The target was a Knr4/Smi1-like domain-containing protein.

Target sequence: MNAPASERELRDLEAALGQSLPRALRELLLVSDGVVDADGTDVVWSAEHIGLTNAEFRGSADFRMLYMPFDALVFFGDNGGGDQFAAVRTPERDDVFVWDHENDSRTWVAARLETYLRGALSRPGEDWYR

Starting minibinder sequence: MKRVLLFVPDADGNRILFDIYVPDSVNPDDSMLDDFLDIMRKDPKYKKNLEAKGVNLDKGGIEFEFYDSNGKFLKYVRID

In silico complex, binder last:
């Protein structure tokens, strides 16, 4: 359990993203600024980490050359092995996708954050979403 | 840019997301479905992803969601 993110930090994050966070993610961050599983994996990143990572994905010229666009996605966590989890926020959706860092696929994982969290936290160290 | 989101089944039945950007001057509709699939077949980034996941675009089960440039939902189409 981490100290909560402030309302101001989340407003600044949403402004930097140009998008609202999924409501469940926003509410979670107001309780705990990130979530770490039993293996030390950041299954939900801190607000600061979310902001920095999405800025890198969206702004990197190298990523733009190598990968399909990331502008529609908001990444918020990872599996500890390079795969990263996102919501589609352009358009605004609540479902969760996993980005496979090896092949650039965006695969549907869960209908909402709560389902994602149950999967990730109940099976630490596993690729439970496969 | 307007968006067409495609959800395509991989070899295992997982739903793979593809995002196609469309100029605002274009009004995407059902007559363009094959054009969107051709973009995926021809663009190296999309093609590499399809191959890695074992996607067969000719098999059907493909969902299209059409959005305007403000992200407003316009239409859903499924081909079997």
């Amino acid at each position: 359990m981490n100290a909560p993110a402030s309302e101001r930090e989340l407003r600044d994050l949403e402004a930097a993203l140009g998008q609202s966070l999924p409501r469940a993610l926003r509410e979670l961050l107001l309780v705990s600024d990130g979530v770490v599983d039993a293996d030390g994996t950041d299954v939900v990143w801190s607000a600061e980490h979310i902001g920095l990572t999405n800025a890198e994905f969206r702004g990197s010229a190298d990523f733009r050359m190598l990968y399909m666009p990331f502008d529609a996605l908001v990444f918020f966590g990872d599996n500890g092995g390079g795969d990263q989890f996102a919501a589609v926020r352009t358009p605004e959706r609540d479902d969760v996708f996993v980005w496979d860092h090896e092949n650039d696929s965006r695969t549907w994982v869960a209908a909402r954050l709560e389902t994602y969290l149950r999967g990730a936290l109940s099976r630490p160290g596993e690729d439970w979403y496969r | 840019m307007k968006r067409v989101l495609l959800f395509v089944p991989d070899a295992d039945g997982n739903r793979i997301l593809f995002d196609i950007y469309v100029p605002d001057s274009v009004n995407p509709d059902d007559s363009m479905l094959d054009d969107f699939l051709d973009i995926m077949r021809k663009d190296p980034k999309y093609k590499k992803n399809l191959e890695a996941k074992g996607v067969n675009l000719d098999k059907g089960g493909i969902e299209f969601e059409f959005y305007d440039s403000n992200g407003k939902f316009l239409k859903y189409v499924r081909i079997d």

All structures and binding outcomes described here were computed rather than measured.

## Round 1

Binder Lys45 to Leu and Asn49 to Asp altered helix 2. Both original residues touched target Met68; Lys45 hydrogen-bonded to the target backbone at Arg64 and Tyr67, and Asn49 at Asp104. Predicted affinity fell sharply, and the binder could not be placed reliably. Leucine's side chain cannot donate hydrogen bonds, which may have contributed.

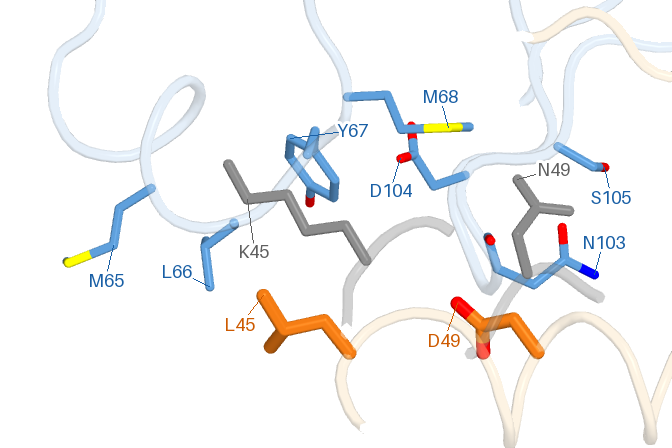
Lys45 to Leu and Asn49 to Asp (old gray, new orange), overlaid on the earlier pose near target Tyr67, Met68 and Asp104 (blue). Each close-up shows one of several predicted models, with close polar atoms joined by dashes; the discussion ignores those that don't recur across predictions.

## Round 2

Leu5 to Asp and Asn49 to Arg put charges where binder strand 1 had touched target Pro91 and helix 2 had met target Met68. The variant scored far below the parent sequence. No dependable complex emerged, perhaps because charges suited these nonpolar neighbors poorly.

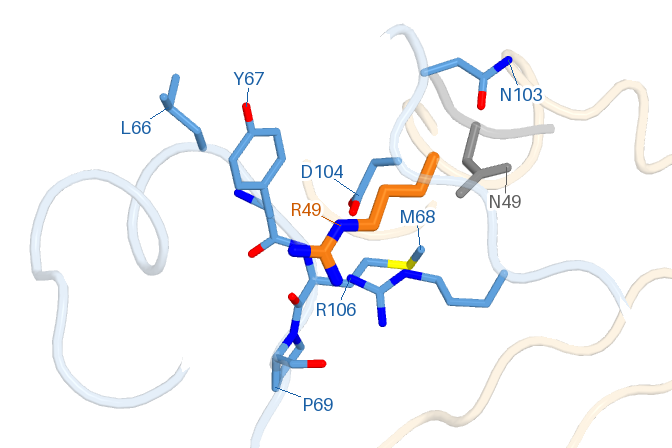
Asn49 to Arg, overlaid on the earlier pose near target Met68, Asn103 and Asp104.

## Round 3

The binder substitutions were Phe7 to Ile and Lys53 to Phe. Phe7, in strand 1, had rested against target Arg93 and Phe97, and Lys53, in helix 2, against target Ser105. By the model, binding became much less likely, with no clear placement. Isoleucine may have been a poor substitute for a flat ring, though neither change was tested alone.

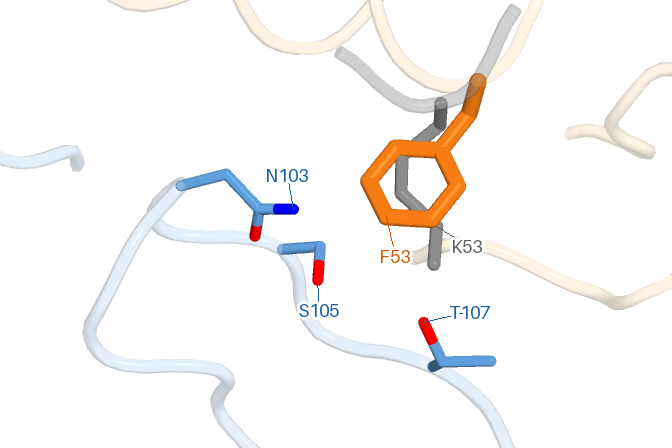
Lys53 to Phe, with target Asn103, Ser105 and Thr107.

## Round 4

Arg3 to Leu, in binder strand 1, accompanied Lys45 to Leu. Arg3 had hydrogen-bonded to the target backbone at Thr90, and Lys45 at Arg64 and Tyr67. Predicted affinity dropped steeply. Leu3 lay against target Thr90, but Leu45 found no lasting partner, suggesting that the lysine's bonds were the costly loss.

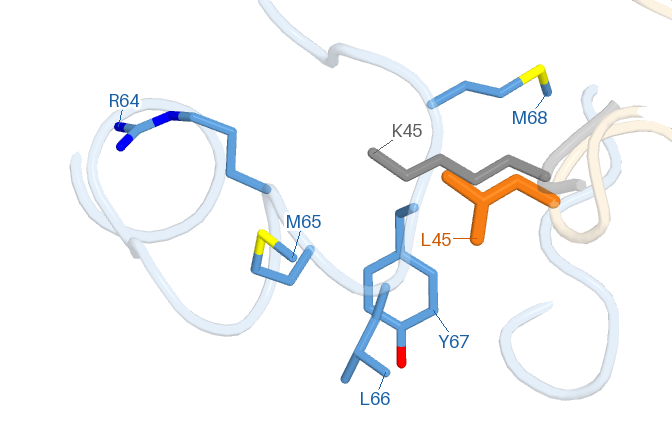
Lys45 to Leu, with target Arg64, Tyr67 and Met68.

## Round 5

Binder Arg15 to Gln was paired with Asn49 to Val. Arg15, in strand 2, had bonded backbone to backbone with target Trp108, near the like charge of target Arg93. Asn49 had contacted target Met68, Asp104 and Ser105. Predicted affinity rose, and this variant became the parent sequence.

Gln15 kept the backbone bond. Val49 lost asparagine's hydrogen bond but fitted against all three partners, and binder Lys48 gained a bond to the backbone of target Leu66. Better nonpolar packing, reduced repulsion or both could have helped.

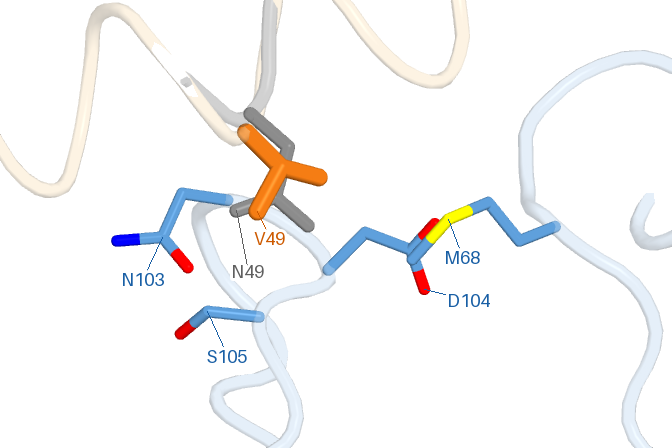
Asn49 to Val, with target Met68, Asp104 and Ser105.

## Round 6

Next came binder Ile16 to Tyr and Lys45 to Leu. Ile16, in strand 2, had touched target Thr107, while Lys45 had lain along target Met65 and Tyr67 and bonded to the Arg64 backbone. The pair scored far below the parent sequence. Tyr16 still reached Thr107, but Leu45 met only target Leu66, so the missing lysine contacts were a plausible cause.

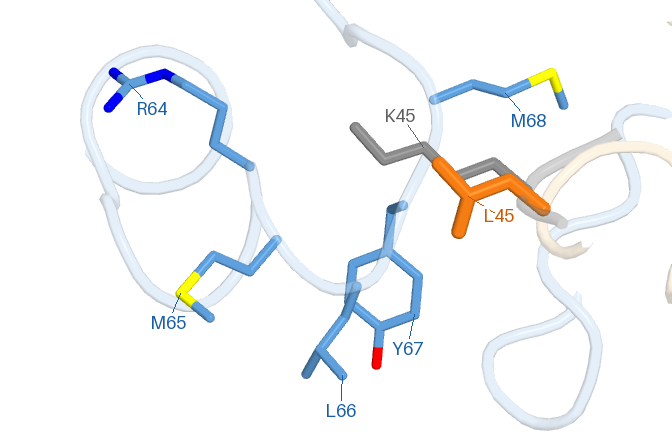
Lys45 to Leu, with target Arg64, Met65, Leu66 and Tyr67.

## Round 7

Binder Arg3 to Leu was combined with Gln15 to Arg. Arg3 had touched target Thr90 and bonded to its backbone, and Gln15 had paired with the backbone of target Trp108. The model rated this variant more likely to bind, and it became the parent sequence, with Val49 retained.

Leu3 only grazed target Ala72, Thr90 and Pro91, and Arg15 kept the backbone bond while restoring a positive charge near target Arg93. These contacts did not explain the gain, though a new hydrogen bond from binder Tyr21 to the Ala72 backbone may have helped.

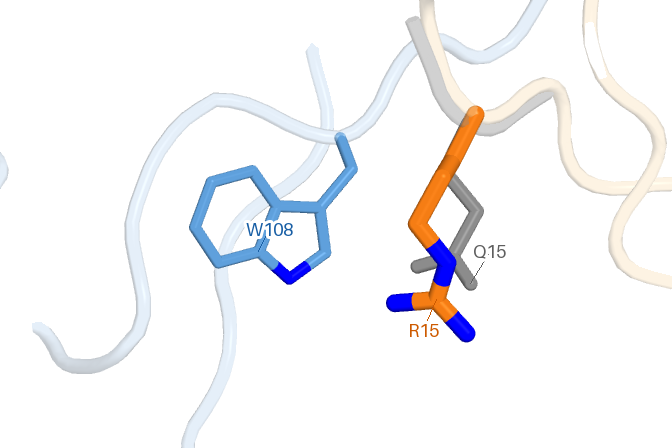
Gln15 to Arg, with target Trp108.

## Round 8

Ile16 to Tyr and Lys45 to Leu were applied to the new parent sequence, where Ile16 touched target Thr107 and Lys45 engaged target Arg64, Met65 and Tyr67. There was a large fall in predicted affinity. The binder's position was unresolved, again consistent with a need for the lysine.

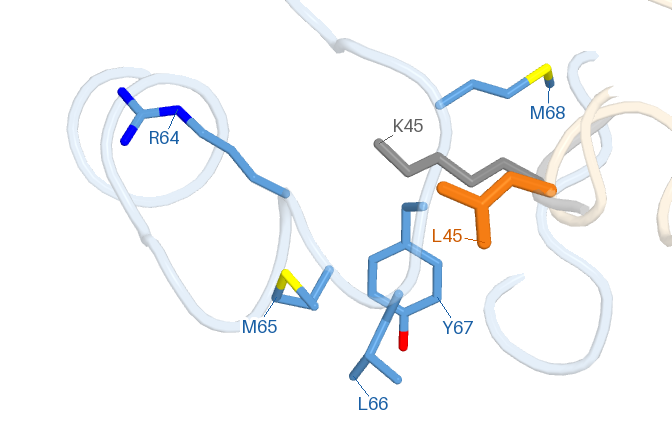
Lys45 to Leu, with target Arg64 through Met68.

## Round 9

Binder Asp19 to Lys, in strand 2, came with Lys48 to Leu, in helix 2. Asp19 had lightly brushed target Met68, Pro69, Ala72 and Arg106, and Lys48 had leaned on target Asn103. The variant was far less likely to bind, by the model, and had no reliable placement. A new positive charge near Arg106 may have been repelled.

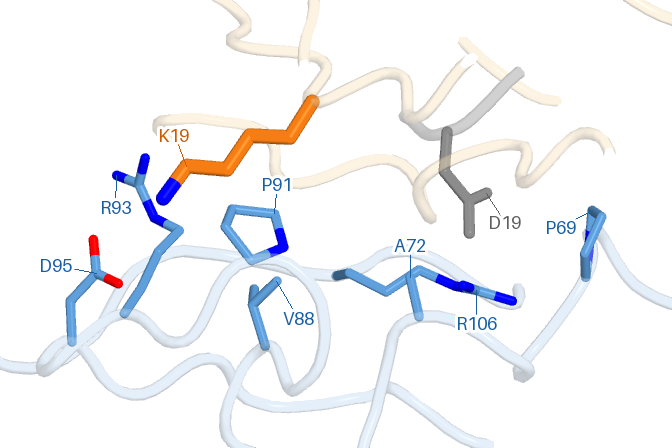
Asp19 to Lys, overlaid on the earlier pose near target Pro69, Ala72 and Arg106.

## Round 10

Ala11 to Pro changed a binder loop residue with no regular partner, and Ile16 to Phe changed one resting on target Thr107. Predicted affinity fell a long way. Pro11 made no lasting contact, and Phe16 only skimmed target Arg106 and Thr107. Binder Asn14 lost target Thr107, and Lys45 lost target Arg64 and Met65. A stiffer loop or bulkier side chain may have disturbed the fit.

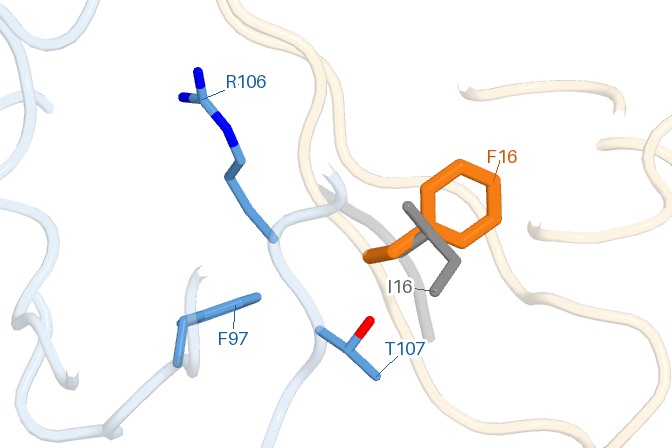
Ile16 to Phe, with target Phe97, Arg106 and Thr107.

## Round 11

In binder helix 2, Tyr46 to Asn and Lys48 to Arg replaced residues touching target Met68 and Asn103, respectively. Predicted affinity was about unchanged, and the parent sequence was kept. Asn46 scarcely reached Met68, and binder Tyr21 lost its contacts, but Arg48 and Lys45 gained bonds to the target backbone at Leu66 and Tyr67. Such gains and losses may have cancelled.

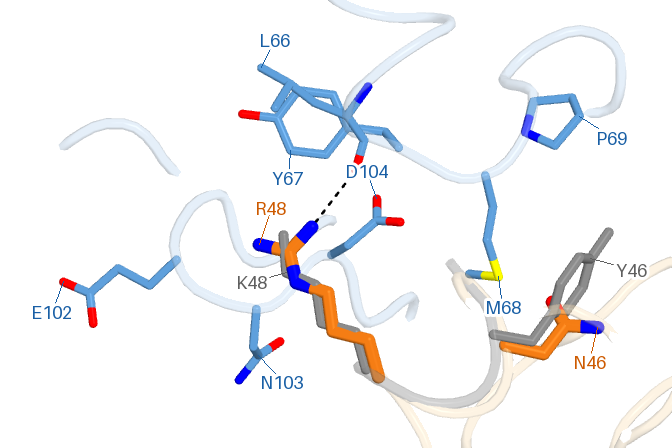
Tyr46 to Asn and Lys48 to Arg, with target Leu66, Met68 and Asn103.

## Round 12

This round made binder Leu17 to Gln and Val49 to Glu. Leu17, in strand 2, had nestled against target Phe97 and Arg106, and Val49 against target Met68, Asp104 and Ser105. The result scored far below the parent sequence. It gave no trustworthy complex, possibly because two nonpolar contact residues had become polar.

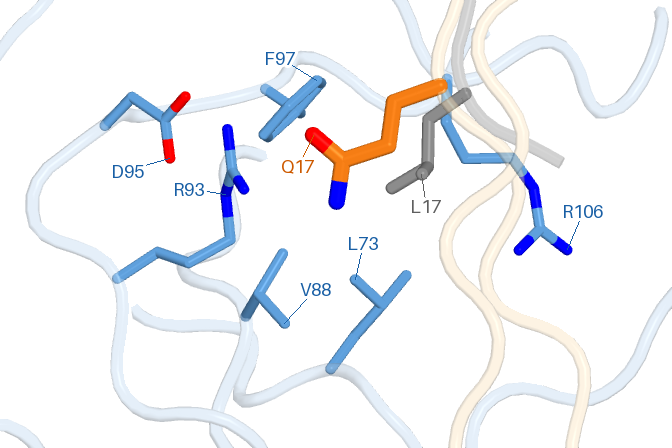
Leu17 to Gln, overlaid on the earlier pose near target Val88, Phe97 and Arg106.

## Round 13

Binder Asp19 to Ile was joined by Gly71 to Gln, in a loop. Both old residues made only faint contacts, Asp19 around target Ala72 and Arg106, and Gly71 with target Thr90 and Pro91. Predicted affinity fell. The binder shifted: Gln71 met Thr90, Ile19 had no steady partner, and Lys2 formed a salt bridge with target Asp71. The new contacts apparently did not offset binder Phe7 leaving target Arg93 and Phe97.

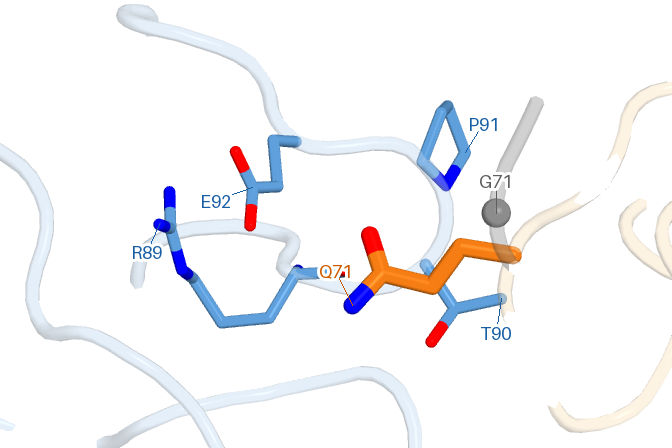
Gly71 to Gln, with target Thr90 and Pro91.

## Round 14

Phe7 to Glu replaced the binder's ring against target Arg93 and Phe97, while Asn14 to Ser shortened a strand 2 residue touching target Thr107. Modelled binding became much less likely. The binder moved so that Glu7 paired with the target backbone at Arg106 and Trp108, and Arg15 lost its own Trp108 bond. The ring may have helped hold the original alignment.

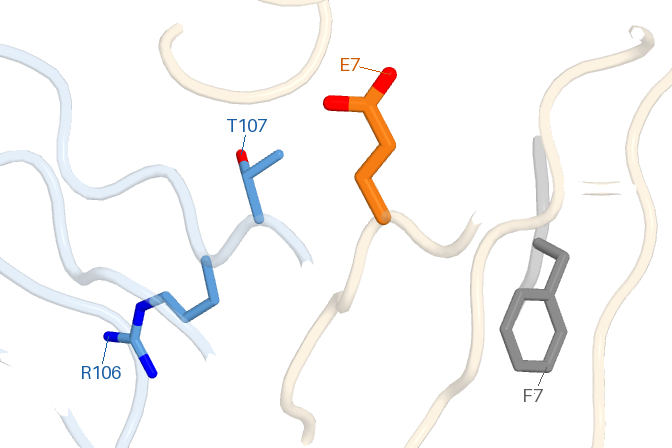
Phe7 to Glu near target Arg106 and Thr107, with the old binder overlaid on the new pose.

## Round 15

Binder Arg15 to Leu and Leu17 to Gln changed the residues paired with the target backbone at Trp108 and Arg106. Predicted affinity declined greatly. Both backbone bonds survived, although binder Asn14 lost target Thr107. Gln17 sat against target Val88, Phe97 and Arg106, where burying a polar amide was probably unfavorable.

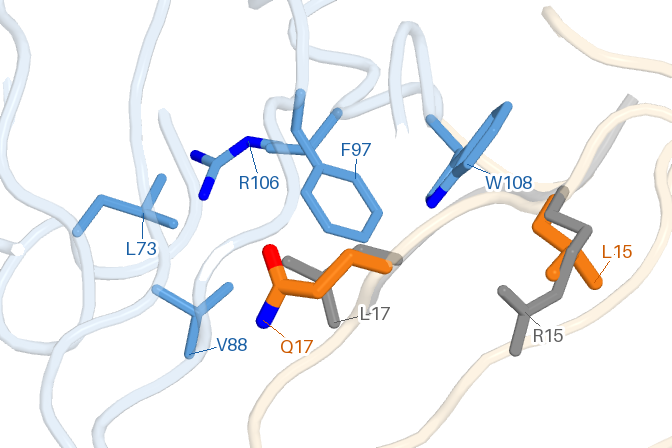
Arg15 to Leu and Leu17 to Gln, with target Val88, Phe97, Arg106 and Trp108.

## Round 16

Ile16 to Arg and Leu17 to Ile altered binder neighbors, the first touching target Thr107 and the second target Phe97 and Arg106. The variant scored far below the parent sequence and could not be positioned with confidence. The added charge or the different branching may have spoiled the strand's fit.

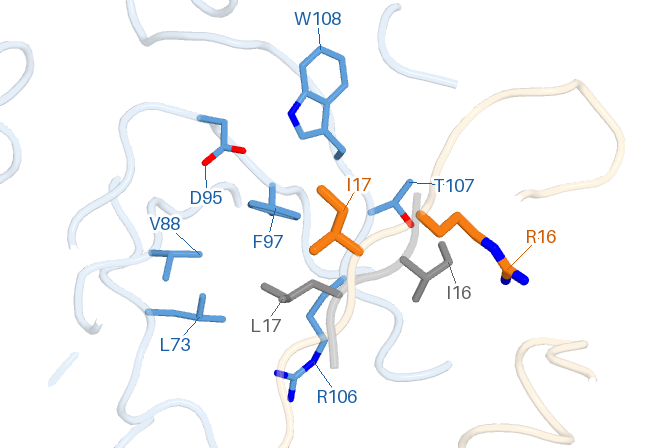
Ile16 to Arg and Leu17 to Ile, with target Phe97, Arg106 and Thr107.

## Round 17

Binder Leu5 to Asp was tried with Lys45 to Trp. Leu5 had covered target Pro91, and Lys45 had contacted target Arg64, Met65 and Tyr67. The model found binding far less likely and gave no settled arrangement. Lost nonpolar packing, a lost hydrogen bond or both could have been responsible.

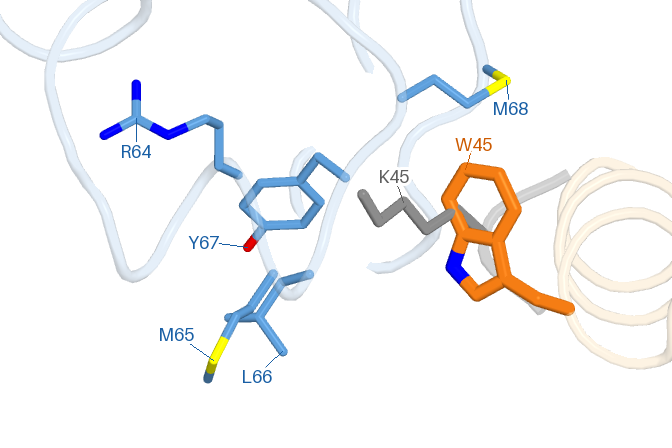
Lys45 to Trp, overlaid on the earlier pose near target Arg64, Met65 and Tyr67.

## Round 18

Lys45 to Phe replaced the binder's hydrogen-bond donor to target Arg64, and Glu65 to Tyr, in strand 3, replaced its salt-bridge partner for target Arg93. Predicted affinity fell heavily. Phe45 rested on target Leu66, Tyr65 hardly reached Arg93, and binder Tyr21 lost its bond to target Ala72. The rings seemingly could not make up for the polar interactions.

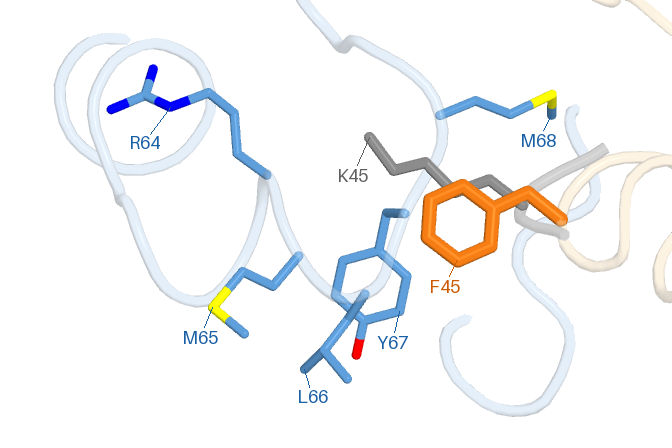
Lys45 to Phe, with target Arg64, Leu66 and Tyr67.

## What the predictions favored

The best design came from round 7 and scored far above the start, with a confidently predicted interface. It differed only by Arg3 to Leu and Asn49 to Val, neither of which was tested alone.

Final sequence: MKLVLLFVPDADGNRILFDIYVPDSVNPDDSMLDDFLDIMRKDPKYKKVLEAKGVNLDKGGIEFEFYDSNGKFLKYVRID

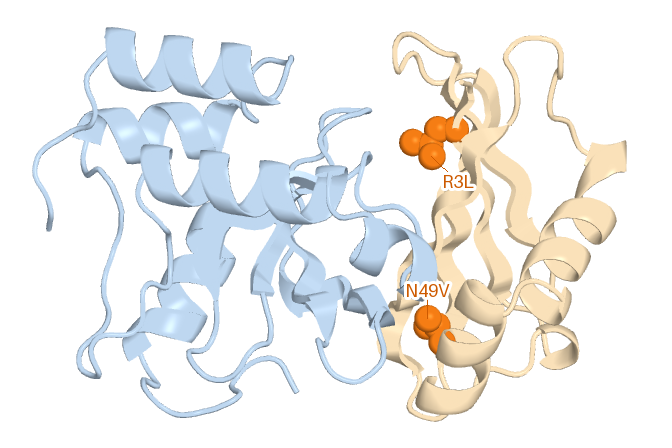
The final complex, with the target pale blue, the binder pale orange and the side chains changed from the start as orange spheres.

In the predictions, binder strand 2 anchored the interface through backbone bonds from positions 15 and 17 to target Trp108 and Arg106. Nonpolar binder side chains were favored around it: Leu17 and Phe7 against target Phe97, Ile16 against target Thr107, Leu5 against target Pro91, and a small, uncharged Val49 against target Met68. The favored polar contacts were binder Lys45 bonding to the backbone of target Arg64 and, less certainly, binder Glu65 pairing with target Arg93.

Because substitutions came in pairs, these preferences were inferences. The predictions argued against replacing binder Lys45 with a hydrophobic residue, placing charges at positions 5, 7 or 49, enlarging Ile16, or making Leu17 polar.